# Shaping a minibinder against a DUF7426 family protein

The starting design is a 65-residue minibinder that lays two helices against a DUF7426 family protein from Actinomyces.

Target sequence: MLDLTKYAPYEPLTLKIGDWEITSPVPNTRTGLIIQKFLDRVGDEAAGTAQDEVEIDGWPETNEELSKMLLGEAEYERLAASDCPASYIFLATQAALIYWANGGNEAAVEMFIAHAYPTEGAAPKGR

Starting binder sequence: MSEEERRKRLEEKLKDAKKEFLEALLKFKKLISSDDPDPEEIKKILVEVVAAVTKILEAMEEIEQ

Predicted structure:
């Protein structure tokens, strides 16, 4: 039996925003396919061939569904039932997308967070 | 291409990518200040942000080489 665990992608992403810790799970197959289609549109944008409308099959229709997809249903429900500011849930959702779309890249998220919310040491944590 | 010309080209590429990133972030900050942002605008802005981040990371990697 070959054990490929040490070659497995990525641990869950943990984000700290103010006093909140928010996690995003490794994308499952359905989420991963949606992210792949998102990357196709990113490629179009980077090449200067993007259309005005961005069509991505399976992309969530609401901000709530987008957050559930990227943070996981359990984590989203925990945050939604708490005092967590809605803007933190929204930021964490976008940071998670940036992270997973760049292959689990902490530098990409750090760049986004540092410029969007210039606070001391707000960085993603992987395991 | 000379090493100096390559370095200058990559530095200009990085400068342009950073400008795109900051422009996309301005749109993002404006969007999040509104009440119940439009999901279609969020999707569009996210594409722009990730494209700019990718360009920055590619340019930085090439400069290190």
């Amino acid at each position: 039996m070959l054990d490929l665990t040490k070659y497995a992608p990525y641990e869950p992403l943990t984000l700290k925003i103010g006093d909140w810790e928010i996690t995003s799970p490794v994308p499952n197959t359905r989420t991963g396919l949606i992210i792949q289609k998102f990357l196709d549109r990113v490629g179009d944008e980077a090449a200067g061939t993007a259309q005005d409308e961005v069509e991505i099959d399976g992309w969530p229709e609401t901000n709530e569904e987008l957050s559930k997809m990227l943070l996981g249903e359990a984590e989203y429900e925990r945050l939604a039932a708490s005092d967590c500011p809605a803007s933190y849930i929204f930021l964490a959702t976008q940071a998670a997308l940036i992270y997973w779309a760049n292959g689990g890249n902490e530098a990409a998220v750090e760049m986004f967070i540092a410029h969007a919310y210039p606070t001391e040491g707000a960085a993603p944590k992987g395991r | 291409m000379s090493e100096e010309e390559r370095r200058k080209r990559l530095e200009e590429k990085l400068k342009d990518a950073k400008k795109e990133f900051l422009e996309a972030l301005l749109k993002f900050k404006k969007l999040i200040s509104s009440d119940d942002p439009d999901p279609e605008e969020i999707k569009k802005i996210l594409v722009e942000v990730v494209a700019a981040v990718t360009k920055i990371l590619e340019a930085m990697e090439e400069i290190e080489q």

The binder's first helix rests on the target's Phe90, Phe112 and His115, while its second runs past the target's Phe38, Val42 and Leu97. Each step changes the binder and is compared with the running best, initially this design. All structures and effects on binding are computed, reflecting a model's judgment of the interface rather than measurement.

## The central hydrophobic surface

What happens with F28L, L46F, V49I and V50I together? The old side chains cover a patch including the target's Phe38, Phe90, Leu97 and Phe112. Predicted binding is reduced, and the model cannot place the binder reliably. The combination may overcrowd the patch, but no single change can be blamed.

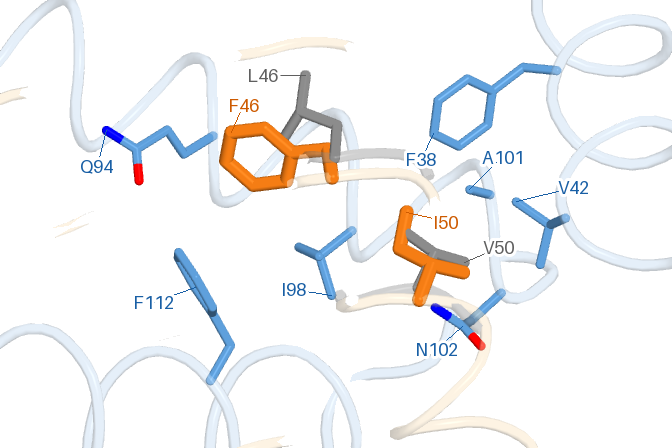
V50I and L46F near target Phe38, Val42 and Phe112, with old side chains gray, new ones orange and target residues blue. These views use one predicted model apiece and draw its polar contacts as dashes; only those that persist from model to model count as bonds in the text.

What about L46M alone? The binder's Leu46 lies against target Phe38, Gln94 and Leu97. Predicted affinity rises sharply, and this becomes the running best. Methionine keeps those partners and adds target Ile98, probably because its flexible, unbranched chain reaches where leucine cannot.

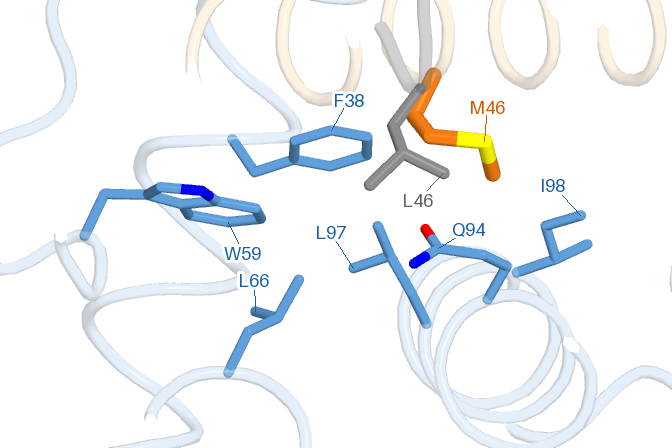
L46M among target Phe38, Gln94, Leu97 and Ile98.

How does L25F fare? The binder's Leu25 touches target Phe112 and His115. The variant comes out behind in the prediction. The ring reaches target Ala116, but binder Lys29 loses both that residue and its hydrogen bond to the target's His115 backbone, suggesting that the bulk displaces a useful neighbor.

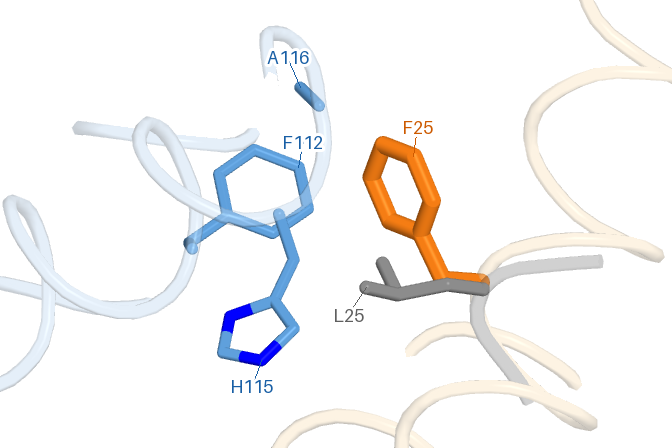
L25F beside target Phe112, His115 and Ala116.

What does V47Y do? The binder's Val47 sits against target Phe38, Arg41, Val42 and Glu45. Predicted affinity falls steeply. Tyrosine adds target Ile56, while binder Lys43 loses its contacts with target Ile56 and Val54, including a backbone hydrogen bond. Again, a ring seems to gain ground at a neighbor's expense.

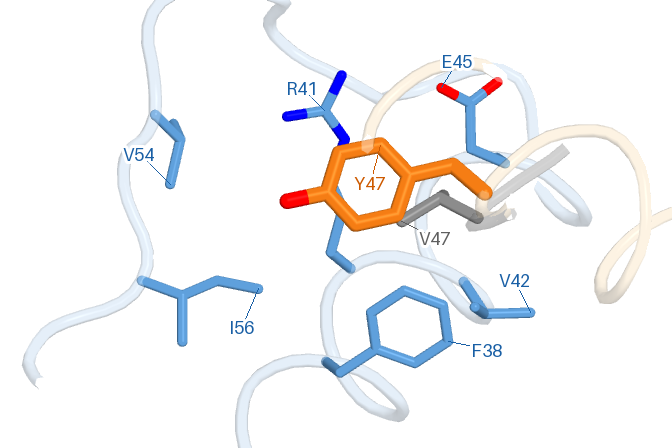
V47Y near target Phe38, Arg41, Val54 and Ile56.

## The flanks of both helices

How do L25S, K29E, A51Y and T54Y combine? Binder Leu25 and Lys29 meet target His115, Ala51 touches target Glu45, and Thr54 grazes target Asn102. Predicted binding is greatly reduced, and no dependable arrangement emerges. Lost packing on one helix and added bulk on the other could both contribute.

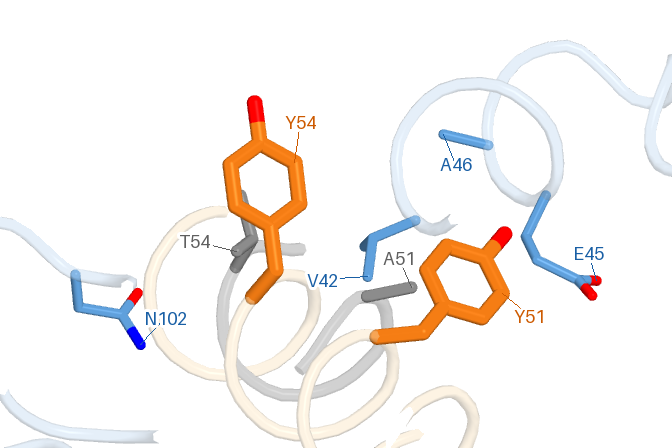
A51Y and T54Y near target Val42, Glu45, Ala46 and Asn102.

What follows from K29H, K43R, V47E and A51E? The binder's lysines hydrogen-bond to the target backbone at His115 and Val54, while its Val47 and Ala51 touch target Glu45. The design falls far behind in the prediction, with its placement uncertain. The new glutamates may be repelled by Glu45, though neither is tested alone.

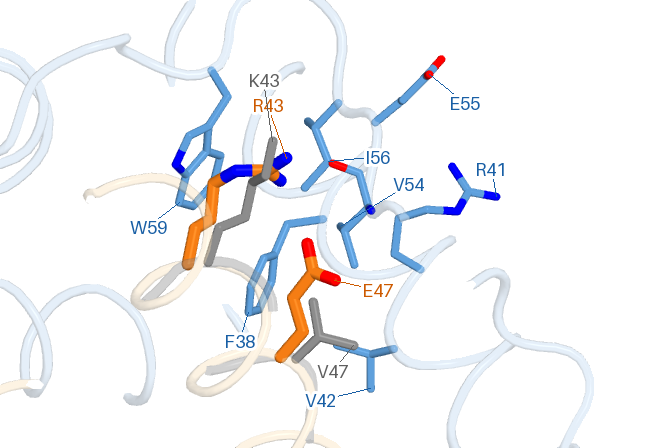
V47E and K43R, laid onto the earlier design's pose, near target Phe38, Arg41 and Val54.

And L25V, K29E, I32G and A51F? The old residues touch target Phe112, His115, Phe90 and Glu45, among others. This set is expected to reduce affinity. Binder Phe51 gains target Val42 and Ala46, but Glu29 lacks the bond to target His115 and Gly32 hardly reaches target Phe90. The first helix's losses may outweigh the gain.

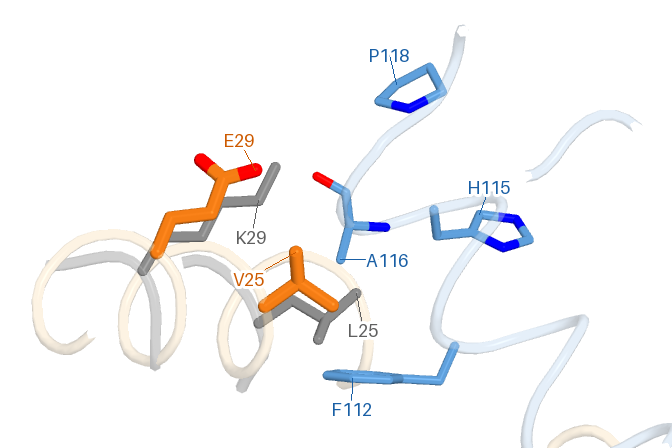
L25V and K29E beside target Phe112, His115 and Ala116.

## The target's loops and nearby helices

Where do L25I, I32M and K43L lead? Binder Leu25 meets target Phe112 and His115, Ile32 meets target Phe90 and Tyr117, and Lys43 lies along target Val54, Ile56 and Trp59. Predicted binding is improved, and all three changes carry forward. Binder Leu43 gives up lysine's hydrogen bond but adds target Phe38, Ile25 keeps its partners, and Met32 retains Phe90. Leucine plausibly suits the oily loop surface, although the credit cannot be divided.

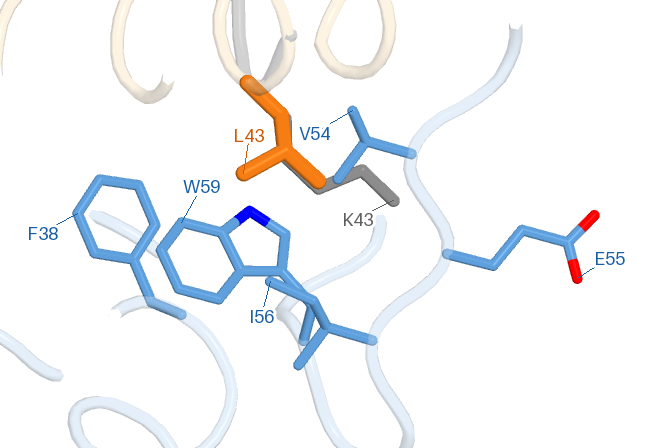
K43L against target Phe38, Val54, Ile56 and Trp59.

What comes of P39Q and T54K? Binder Pro39 rests on target Glu61 and Thr62, and Thr54 now hydrogen-bonds to target Asn102. Predicted binding is essentially unchanged, so the running best stays. Binder Gln39 bonds to the target's Thr62 backbone, and Lys54 keeps the Asn102 bond while adding target Val42. Binder Pro37 loses its backbone bond to target Asn63, so gains and losses may cancel.

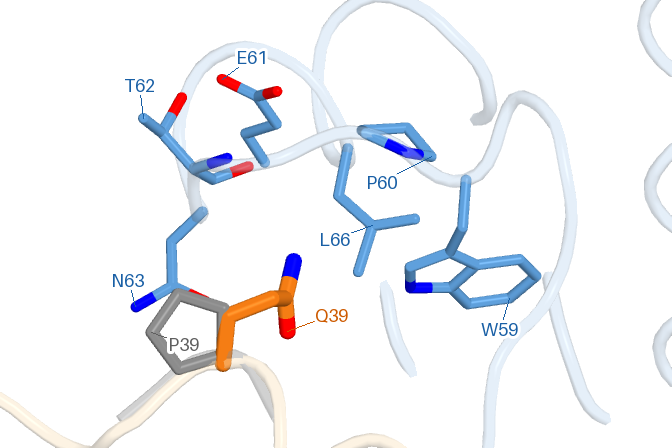
P39Q near target Glu61, Thr62 and Asn63.

How does the interface respond to L43E, V47F, A51V and I56A? Binder Leu43 and Val47 share target Phe38 and Val54, Ala51 touches target Glu45, and Ile56 touches target Met111. Predicted affinity drops a long way. Binder Glu43 bonds to the target's Ile56 backbone, but both it and Met46 lose target Phe38. A charge on this hydrophobic surface is one likely cost.

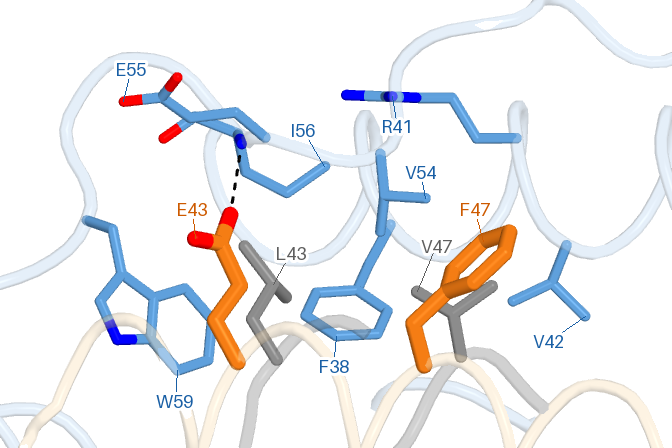
V47F and L43E near target Phe38, Val54, Ile56 and Trp59.

What about I25L, F28Q, V47K and T54D? Binder Ile25 and Phe28 cover target Phe112, Val47 covers target Phe38, and Thr54 bonds to target Asn102. The variant lands far behind in the prediction, without a trustworthy bound structure. Making positions 28 and 47 polar probably weakens hydrophobic packing on both helices.

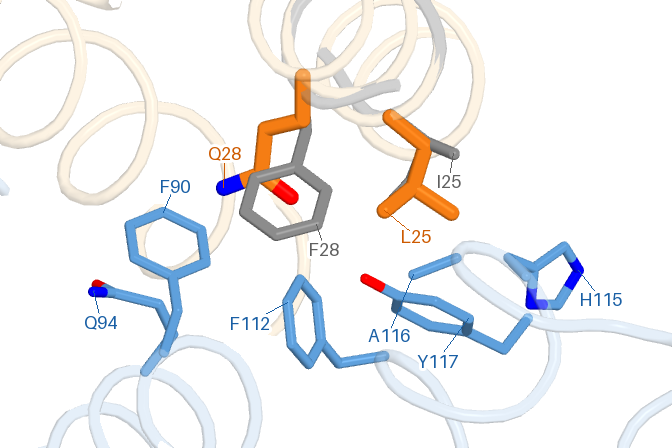
F28Q and I25L, laid onto the earlier design's pose, near target Phe90, Phe112 and His115.

## Along the binder's second helix

How do V47I, V50T, V53I and T54K fare? Binder Val47 and Val50 touch target Phe38 and Val42, Val53 touches target Ala108, and Thr54 bonds to target Asn102. Together they are expected to enhance affinity, and they enter the running best. Binder Ile53 adds target Ile98 and Met111, Ile47 keeps its partners, Thr50 lets go of Ile98, and Lys54 makes only glancing contact. Fuller packing at 53 is a plausible but untested explanation.

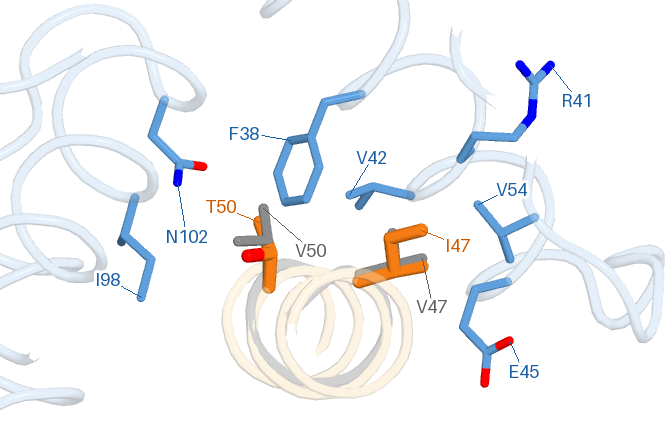
V47I and T50's replacement of valine (V50T) near target Phe38, Val42 and Ile98.

What does A51S do? The binder's Ala51 nestles against target Glu45 and Ala46. Predicted affinity holds about level, and alanine stays. Serine hydrogen-bonds to the target's Ala46 backbone, which perhaps only repays the cost of taking its hydroxyl out of water.

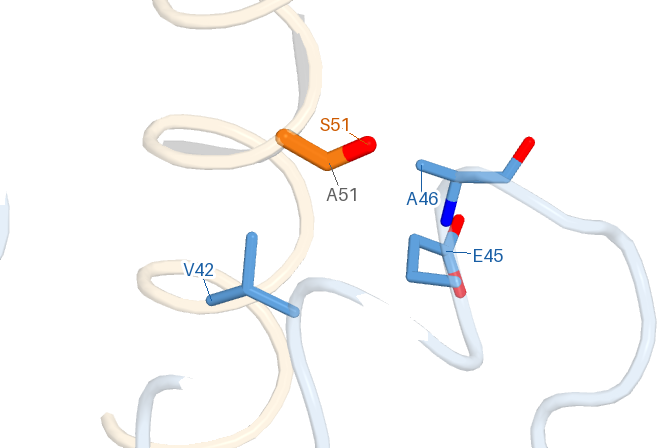
A51S beside target Glu45 and Ala46.

What follows from F21Y, E40R, L43Y and E48Q? Binder Phe21 touches target Met111 and His115, Glu40 has no regular partner, Leu43 lies on target Phe38 and the Val54 loop, and Glu48 sits near the like-charged target Glu45. Predicted binding is much reduced. The charge pairing disappears and binder Tyr21 bonds to the target's Met111 backbone, yet Tyr43 loses target Val54, while binder Phe28 and Ile42 lose target Phe90. The extra bulk may shift the helices.

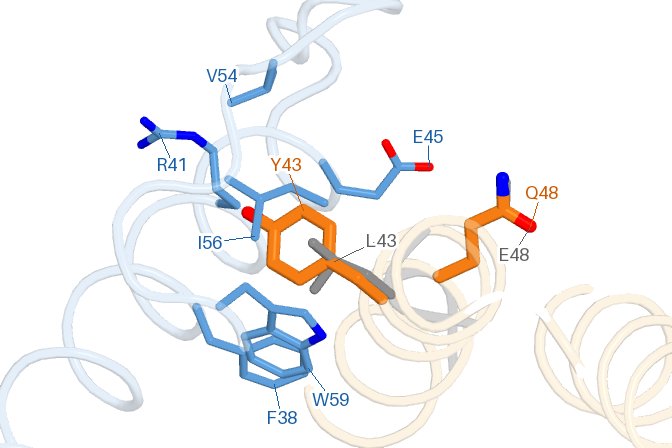
L43Y and E48Q near target Phe38, Glu45, Val54 and Trp59.

And E41I with I42F? Binder Glu41 has no lasting target contact, while Ile42 touches target Phe90. The pair comes out ahead in the prediction and is kept. Binder Phe42 spans target Leu66, Phe90 and Gln94, although Phe28 leaves Phe90. Since Ile41 still has no steady partner, the ring filling spare room is the likelier cause, though it is not isolated.

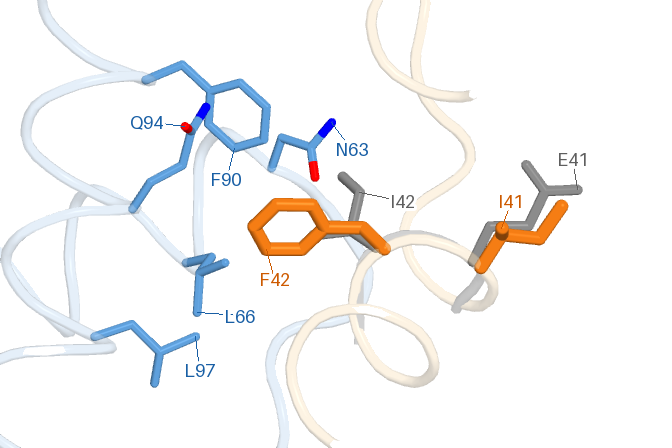
I42F and E41I near target Leu66, Phe90 and Gln94.

Where do P37S, M46Y, K54M and I56K lead? Binder Pro37 and Lys54 hydrogen-bond to target Asn63 and Ala101, Met46 touches target Phe38, Leu97, Ile98 and Phe112, and Ile56 meets target Met111. Predicted affinity falls heavily. Both bonds vanish, binder Tyr46 misses Ile98 and Phe112, and binder Phe42 loses target Leu66 and Gln94. A rigid ring may fit poorly at 46, as the earlier set containing L46F also suggests.

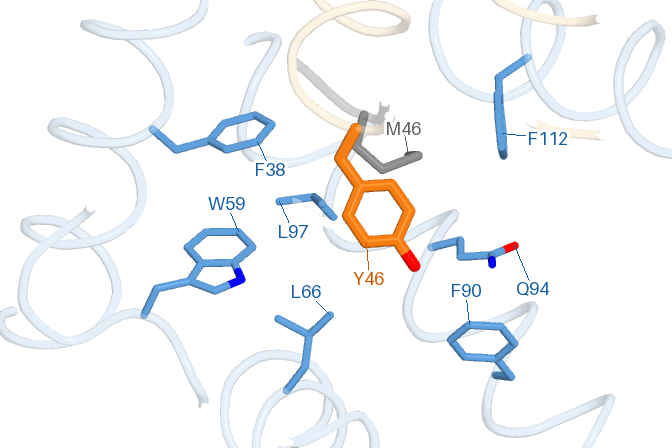
M46Y among target Phe38, Gln94, Leu97 and Phe112.

What do A51I and I53G bring? Binder Ala51 touches target Glu45 and Ala46, and Ile53 touches target Ile98, Ala108 and Met111. Predicted binding is strongly reduced. Binder Ile51 trades Ala46 for target Val42, while Gly53 only brushes Met111. Glycine probably leaves a gap and may loosen the helix, though crowding at 51 could contribute.

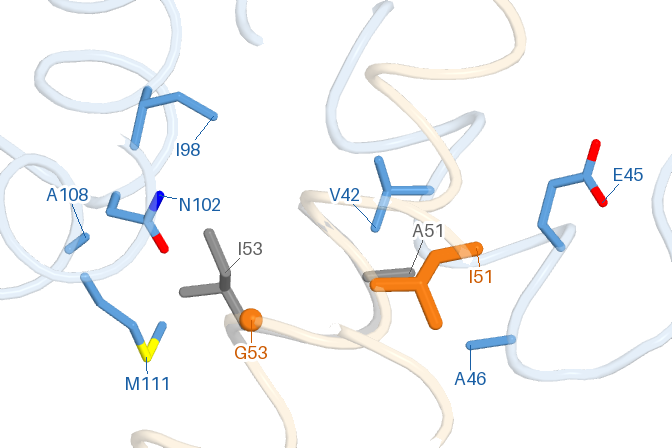
A51I and I53G near target Val42, Glu45, Ile98 and Met111.

## The whole interface

The best design carries L25I, I32M, E41I, I42F, K43L, L46M, V47I, V50T, V53I and T54K. It is far ahead of the start in predicted binding, and its interface is modelled with confidence.

Final binder sequence: MSEEERRKRLEEKLKDAKKEFLEAILKFKKLMSSDDPDPEIFLKIMIEVTAAIKKILEAMEEIEQ

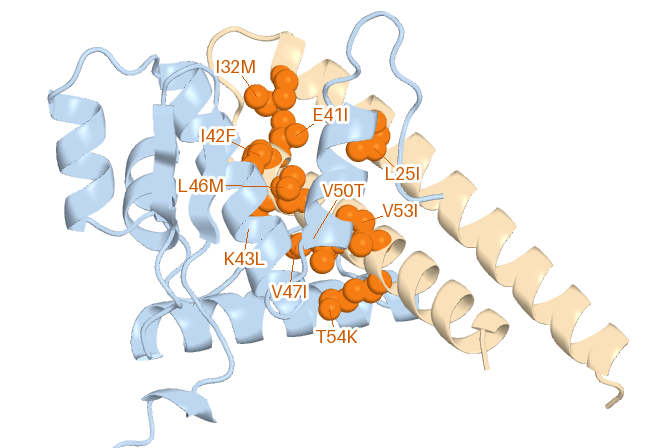
The final complex, with the target pale blue, the binder pale orange and side chains that differ from the start as orange spheres.

The predictions favor closely fitted hydrophobic side chains. The clearest case is flexible methionine at binder position 46, against target Phe38, Leu97, Ile98 and Phe112. With support from combined changes, they also favor phenylalanine at 42 by target Phe90, leucine at 43 by target Trp59, and isoleucine at 47 and 53 by target Val42 and Met111, respectively. On the first helix, the best design keeps Phe21 and Phe28 around a medium-sized aliphatic residue at 25, with Lys29 bonding to the target's His115 backbone. Binder position 51 does best small.

The predictions disfavor rings at binder positions 25 and 47 and, less certainly, at 43, 46 and 51. Acidic residues at 43, a charge at 47, and glycine at 32 or 53 appear only in designs that fall behind. New hydrogen bonds alone bring no clear predicted gain, so the favored route is to fill hydrophobic space without displacing neighboring contacts.